The target is a DUF4304 domain-containing protein from Clostridia.

Target sequence: MKDIDVKETMHEMMLRQMGAEVTCFLGKQCFVKFNKDGYEITYTYNINLKNKYFLQRIKPYPMSAGVFENLKDVVEMIKIDVEQFENVIKSGKFDKFLDINIKILEAARNLEDLFLYYKVDENVFDDLLKQIDIVKKKISDNAIPDKRVYFKKDPESL

Starting minibinder sequence: MKEEYKAILRFLVEEFGAEGNTRAAAEVLIAQKTNGIDSPAARERVTRAILDAADEVARERRRR

Here is the predicted structure of the unmutated complex.
Amino acid sequence: MKDIDVKETMHEMMLRQMGAEVTCFLGKQCFVKFNKDGYEITYTYNINLKNKYFLQRIKPYPMSAGVFENLKDVVEMIKIDVEQFENVIKSGKFDKFLDINIKILEAARNLEDLFLYYKVDENVFDDLLKQIDIVKKKISDNAIPDKRVYFKKDPESL
Amino acid sequence: MKEEYKAILRFLVEEFGAEGNTRAAAEVLIAQKTNGIDSPAARERVTRAILDAADEVARERRRR
């Protein structure tokens, strides 16, 4: 087994020790699935032509998690992400959390189609901006320090 | 290359939770396989190969 193969096997084992089901294809495309209280949290990563790892989350909703210099950083990002989802699951509000995030993603796709395929009146632009600002303010206003439950990493946007 | 793409797409669609959505599976795989490719022609070749594989997987599923 070559040195690269040994290192990749080690990180696959680490993910399995965290409770993941790991499936890897030739060409180093790996899929990682966690089941937490019946909720699936799934990822995929691959080494790109620049020898960096590109990580994506597939479930519960899509997110491009980034490009990383090494597999150790990929595993750490997955660990943090899963721990944060576990907090939401324990809160009993995971279904509402998903519904909100999925609708935001759908709205973003719909908005792009609107602007790319239709002429949009200025008053519609202004109203959409106003509504989005209201949503953003409601989210930021509820980032109350006394209610914070995850401290291993700071929020990136709040 | 094409057979590996089909194997991955089948896995995504049937076992990894793309829920029968072959287009969503293709989008994931395209993003994964084109990351780090700078040449537009090379990106298009990979994208086309994956889309072709996805079409074949979709046809296989309709026969079932």

Every structure and every effect on binding here is a computational prediction, not a measurement.

The binder's Gln32, on helix 2, hydrogen bonds to target Gln29 and Gln56 and to the backbone of Asn46 and Phe54, while resting against Thr44 and Tyr45. What is Q32S likely to do to binding? Likely enhance it, so this candidate becomes the parent sequence, on which further substitutions are made. Serine keeps the bonds to both glutamines and bonds to target Asn46 through its side chain and backbone. Binder Ala31 now meets target Phe54, and the backbones of binder Phe16 and Val28 bond to target Lys59 and Gln56, respectively. A shorter side chain may let the helix settle closer to the target's strands.

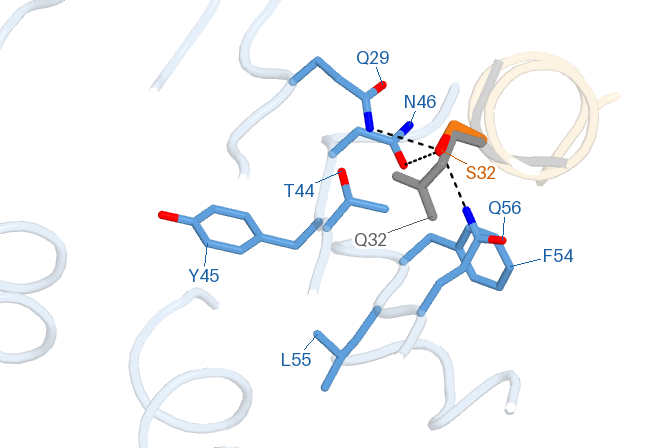
Q32S, with the old side chain in gray, the new one in orange and target residues, including Gln29, Asn46 and Gln56, in blue. The close-ups each come from a single predicted structure, whose polar contacts are dashed; the text goes by what most predictions agree on, which may be fewer bonds.

Would S32E, replacing that serine among target Gln29, Asn46 and Gln56, tighten or loosen the grip? It is predicted to loosen it greatly, and serine stays. Glutamate still bonds to all three and also presses against target Thr44 and Phe54, but the bonds from binder Phe16 to target Lys59 and from binder Lys33 to target Gln29 disappear. It probably restores the bulk of glutamine while adding a charge that is costly to bury.

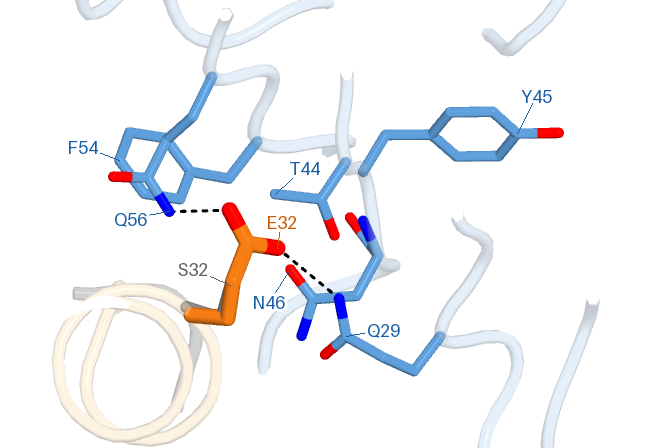
S32E among target Gln29, Thr44, Asn46, Phe54 and Gln56.

Asp38, in a binder loop, forms a salt bridge with target Lys50. How does D38Y change predicted affinity? It falls steeply, and the substitution is dropped. The candidate cannot be placed reliably on the target, so its contacts are unknown. Losing the charge that pairs with the lysine is a plausible cause.

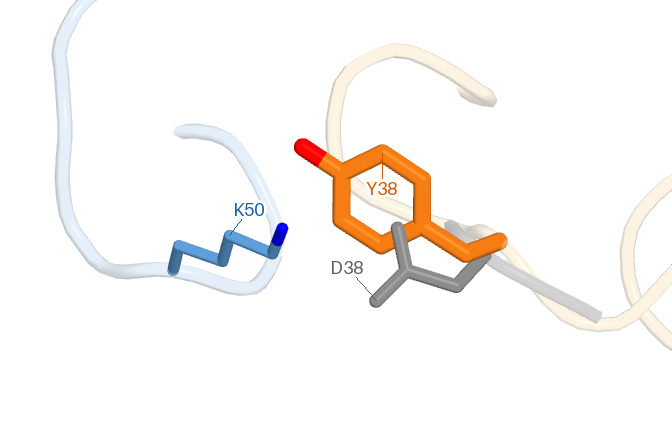
D38Y beside target Lys50, with the candidate laid onto the parent's pose.

On helix 1, binder Phe16 lies against target Phe31, Lys33 and Thr42, and its backbone bonds to Lys59. Is F16Y a tighter or a looser binder than the parent sequence? Neither: predicted affinity is about the same, so the parent is kept. Tyrosine leans on target Ile58 instead, which suggests that the original ring contacts are replaceable.

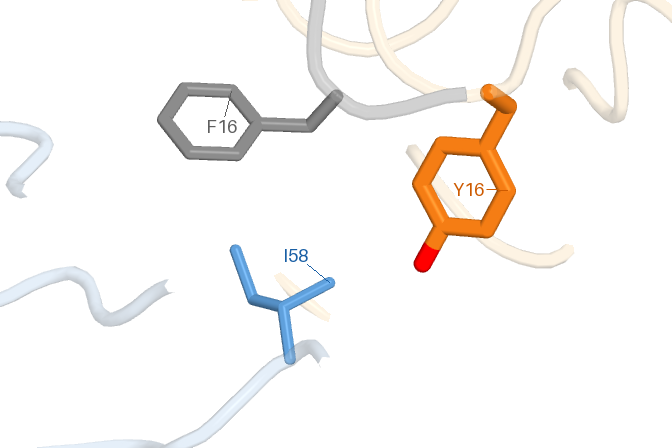
F16Y near target Ile58, with the parent binder laid onto the new pose.

Binder Leu12, also on helix 1, nestles against target Phe31. What is the verdict on L12A? Strongly detrimental in the prediction, so leucine stays. No dependable bound structure emerges, but alanine is probably too short to cover the target's aromatic ring.

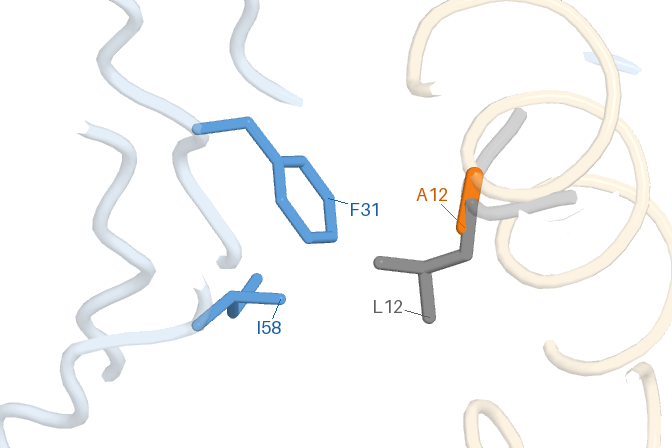
L12A laid onto the parent's pose, near target Phe31 and Ile58.

L12Q gives that same leucine's place beside target Phe31 to glutamine. Does predicted binding drop? Yes, sharply, and the parent is unchanged. The binding arrangement is again uncertain. Glutamine has the length that alanine lacks but is polar, so the position seems to need both bulk and a greasy surface.

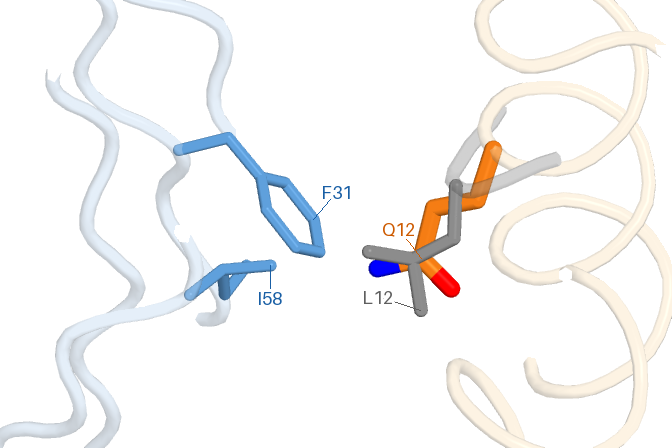
L12Q laid onto the parent's pose, near target Phe31 and Ile58.

Binder Phe16 still sits against target Phe31, Lys33 and Thr42. What is F16L likely to do to binding? Likely improve it, and it joins Q32S in the parent sequence. Leucine only grazes target Ile58 and Lys59, but neighboring binder Glu15 gains a salt bridge to target Lys33 and a backbone hydrogen bond to Lys59. The benefit may be indirect, with removal of the ring giving Glu15 room to engage.

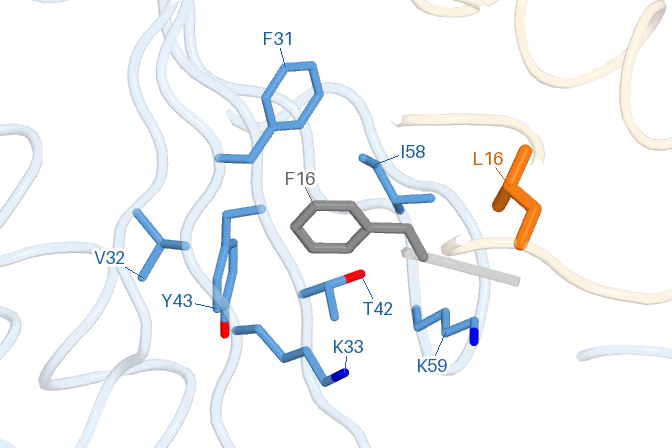
F16L with target Phe31, Lys33, Thr42, Ile58 and Lys59.

Phe11, on the binder's first helix, covers target Thr23, Phe25 and Phe31. Would F11L tighten or loosen the grip? Loosen it considerably, the prediction says, so phenylalanine remains. Leucine reaches both target rings but not Thr23. Binder Val28 also leaves target Ile58, and binder Lys33 loses its bond to target Gln29. New contacts, from binder Leu16 to target Ile58 and a salt bridge from binder Glu27 to target Arg109, do not make up the difference. A broad, flat ring likely fits this patch better.

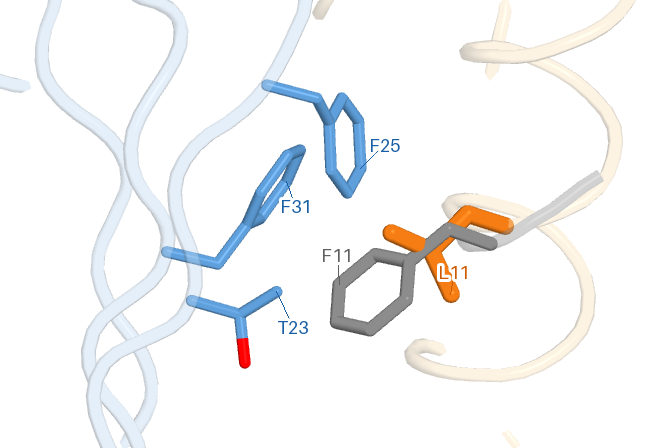
F11L against target Thr23, Phe25 and Phe31.

Near the start of helix 1, binder Glu4 touches Leu26 in a target loop. What happens to predicted affinity with E4Y? It falls a long way, and the candidate is set aside. With no trustworthy placement on the target, the cause is unclear, though the ring may be too bulky here.

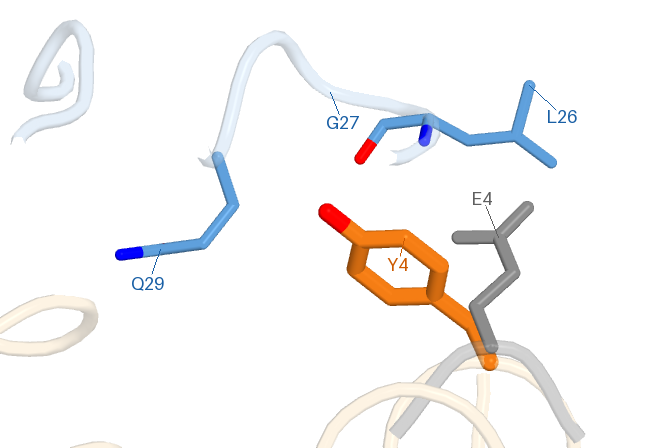
E4Y laid onto the parent's pose, near target Leu26, Gly27 and Gln29.

E4K reverses the charge of that glutamate beside target Leu26. Is this a tighter or a looser binder than the parent sequence? Much looser, as modelled, so Glu4 stays. Its position on the target is also unresolved. Either the positive charge or lysine's longer reach could be responsible.

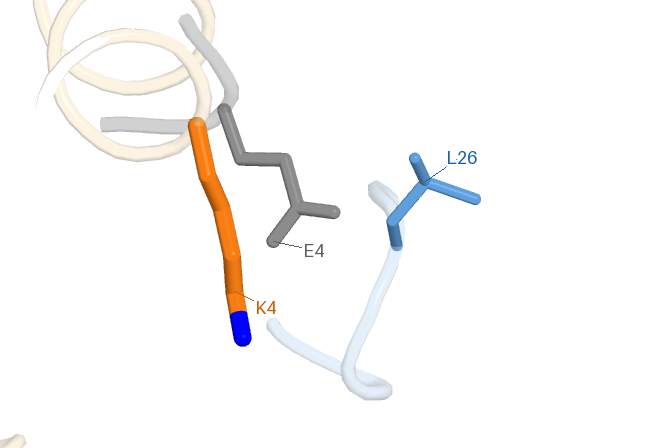
E4K laid onto the parent's pose, beside target Leu26.

The binder's own Lys33, on helix 2, hydrogen bonds to target Gln29. What is the verdict on K33N? It is predicted to be highly detrimental and is not kept. Asparagine still bonds to Gln29, so the contacts do not explain the loss. Lysine's length or charge may matter.

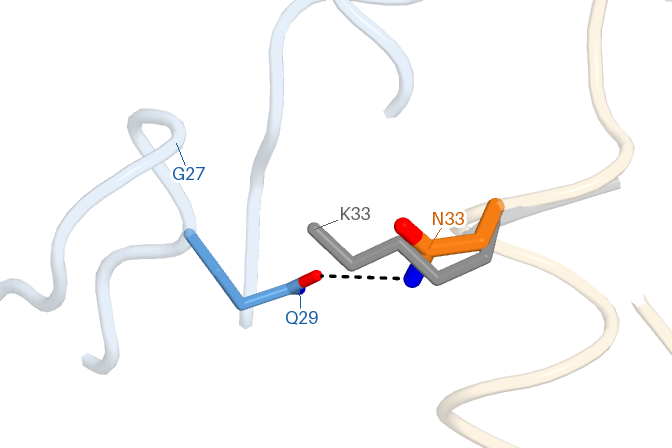
K33N near target Gly27 and Gln29.

Binder Ile8, on helix 1, rests on target Phe25, Gln29 and Phe31. Does predicted binding drop with I8F? No, it climbs, and I8F enters the parent sequence alongside F16L and Q32S. The new ring lies against target Phe25 and Gln29, while binder Glu15 picks up a contact with target Phe31. An aromatic face plausibly suits Phe25 better than a branched side chain does.

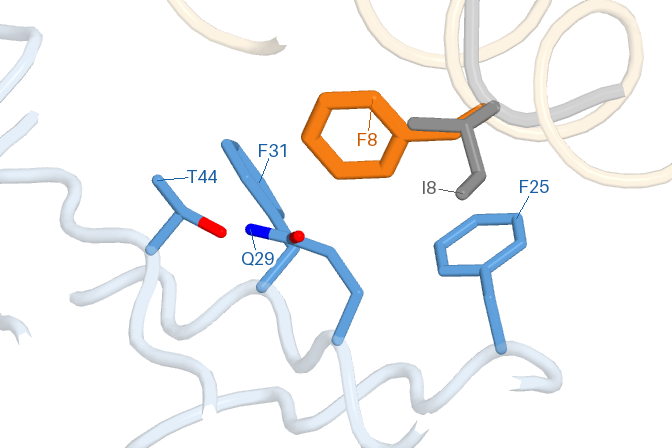
I8F with target Phe25, Gln29, Phe31 and Thr44.

In this parent, binder Glu4 still meets target Leu26. What is E4Q likely to do to binding? Likely nothing, so glutamate is retained. Glutamine has nearly the same shape and makes the same contact. Taken with tyrosine and lysine, this suggests that shape counts here and that a negative charge is optional.

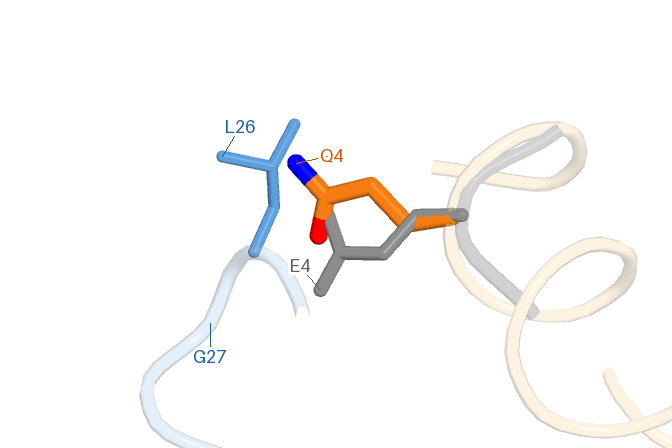
E4Q beside target Leu26 and Gly27.

Ala7, on binder helix 1, only brushes target Phe25. Would A7K tighten or loosen the grip? Neither, by prediction, and the parent stands. Lysine makes equally slight contact, probably because it can extend into solvent from the rim of the interface.

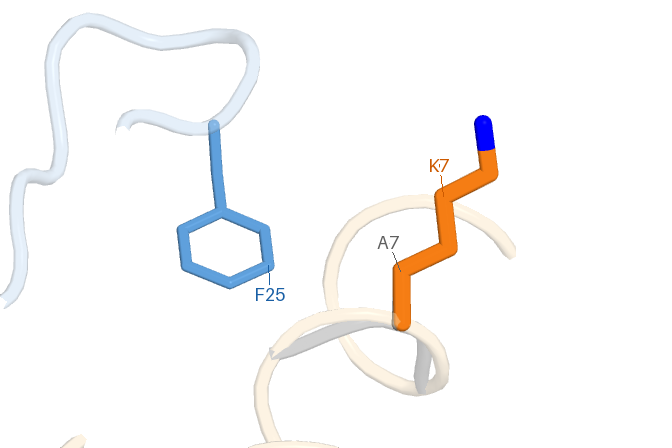
A7K near target Phe25.

Binder Ala42 sits on helix 3 and has no lasting contact with the target. How does predicted affinity respond to A42E? It holds steady, and the substitution is left out. Glutamate finds no regular partner either, presumably being too far from the interface.

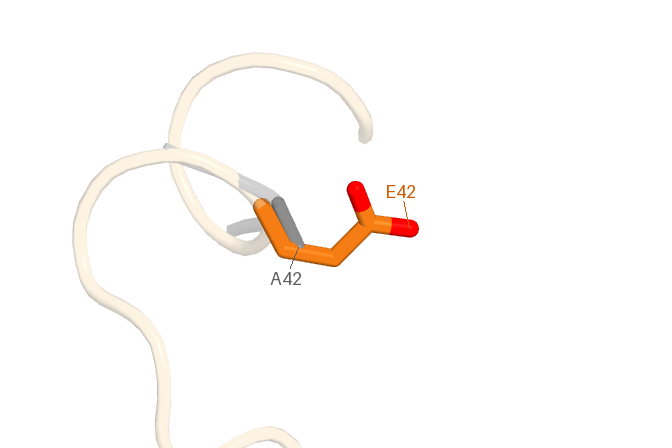
A42E, with no target residue close enough to draw.

Ala18 lies in a binder loop, also without a consistent partner on the target. Is A18G a tighter or a looser binder than the parent sequence? Neither: computed affinity roughly matches, and alanine stays. Glycine adds no stable contact, so the missing methyl group seems to matter little.

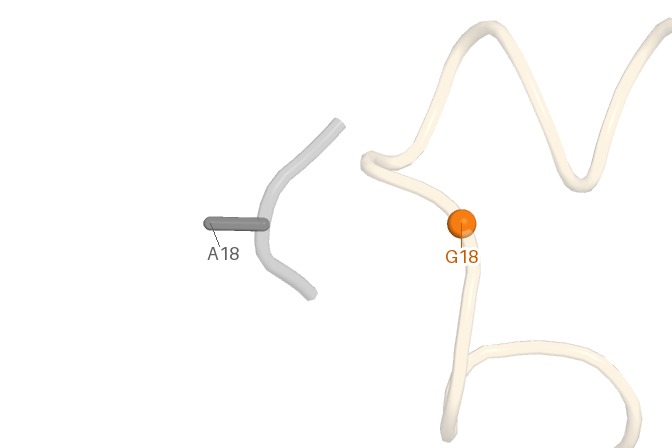
A18G, with the parent binder laid onto the new pose and no target residue near enough to draw.

Binder Phe11 continues to span target Thr23, Phe25 and Phe31. What is the verdict on F11H? Severely detrimental to predicted binding, so it is discarded. Histidine touches all three residues, and the contacts alone offer no explanation. Its smaller, more polar ring is probably a poor match for this largely hydrophobic surface.

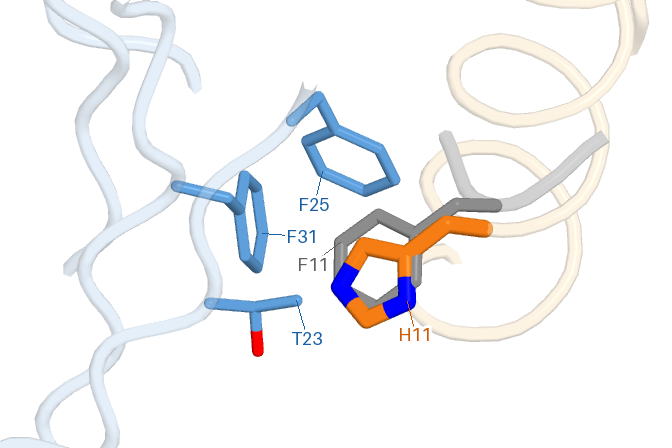
F11H against target Thr23, Phe25 and Phe31.

F11Q puts a flexible amide in place of the ring over those same three target residues. Does predicted binding drop? Yes, heavily, and Phe11 stays. Glutamine holds on to target Phe25 alone. Binder Leu16 gains a contact with target Ile58, and binder Glu15 is no longer close to the like-charged target Glu40, but binder Glu4 and Lys33 lose target Leu26 and Gln29, respectively. Together, leucine, histidine and glutamine point to a need for a large, nonpolar ring.

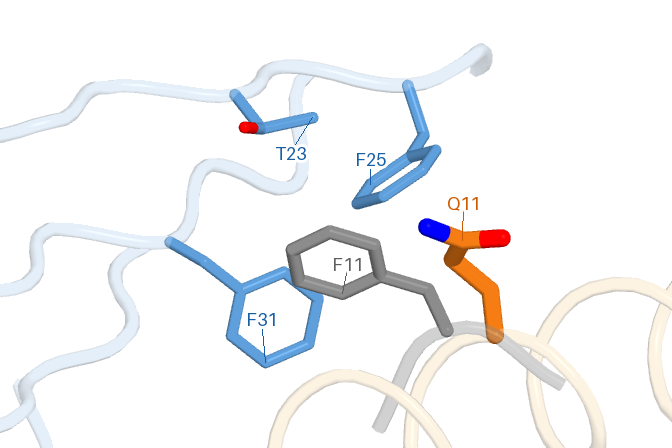
F11Q with target Thr23, Phe25 and Phe31.

The best design overall carries I8F+F16L+Q32S. It is predicted to bind far better than the starting sequence, and its interface is modelled with confidence.

Final sequence: MKEEYKAFLRFLVEELGAEGNTRAAAEVLIASKTNGIDSPAARERVTRAILDAADEVARERRRR

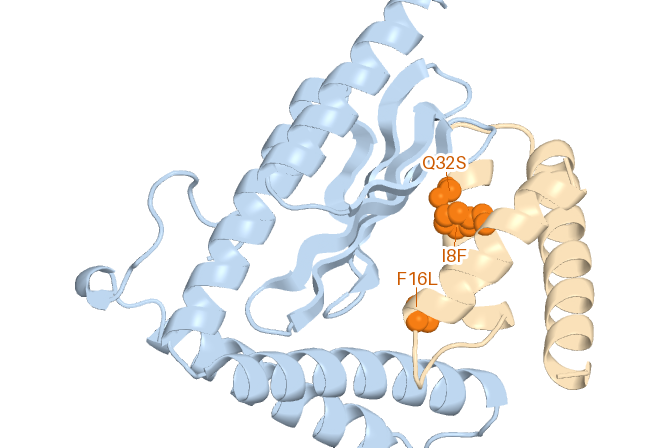
The whole final complex, with the target in pale blue, the binder in pale orange and the side chains of I8F+F16L+Q32S as orange spheres.

On binder helix 1, the predictions favor a hydrophobic face over target Phe25 and Phe31, with phenylalanine at positions 8 and 11 and leucine at 12. Position 16 does better with leucine than with an aromatic ring, possibly because binder Glu15 can then pair with target Lys33. At position 4, either glutamate or glutamine suits the contact with target Leu26.

On helix 2 and the following loop, they favor a small serine at 32 to bond with target Gln29, Asn46 and Gln56, lysine at 33 to reach target Gln29 and the Gly27 backbone, and aspartate at 38 opposite target Lys50. Binder Val28, Ala31, Asn35 and Ile37 add contacts with target Ile58, Phe54, Asn48 and Leu49, respectively, though their importance is untested. Binder positions 7, 18 and 42 each tolerate the one substitution tried.

The predictions argue against smaller or more polar side chains at binder positions 11 and 12, tyrosine or lysine at 4, glutamate at 32, asparagine at 33, and trading the salt bridge at 38 for tyrosine.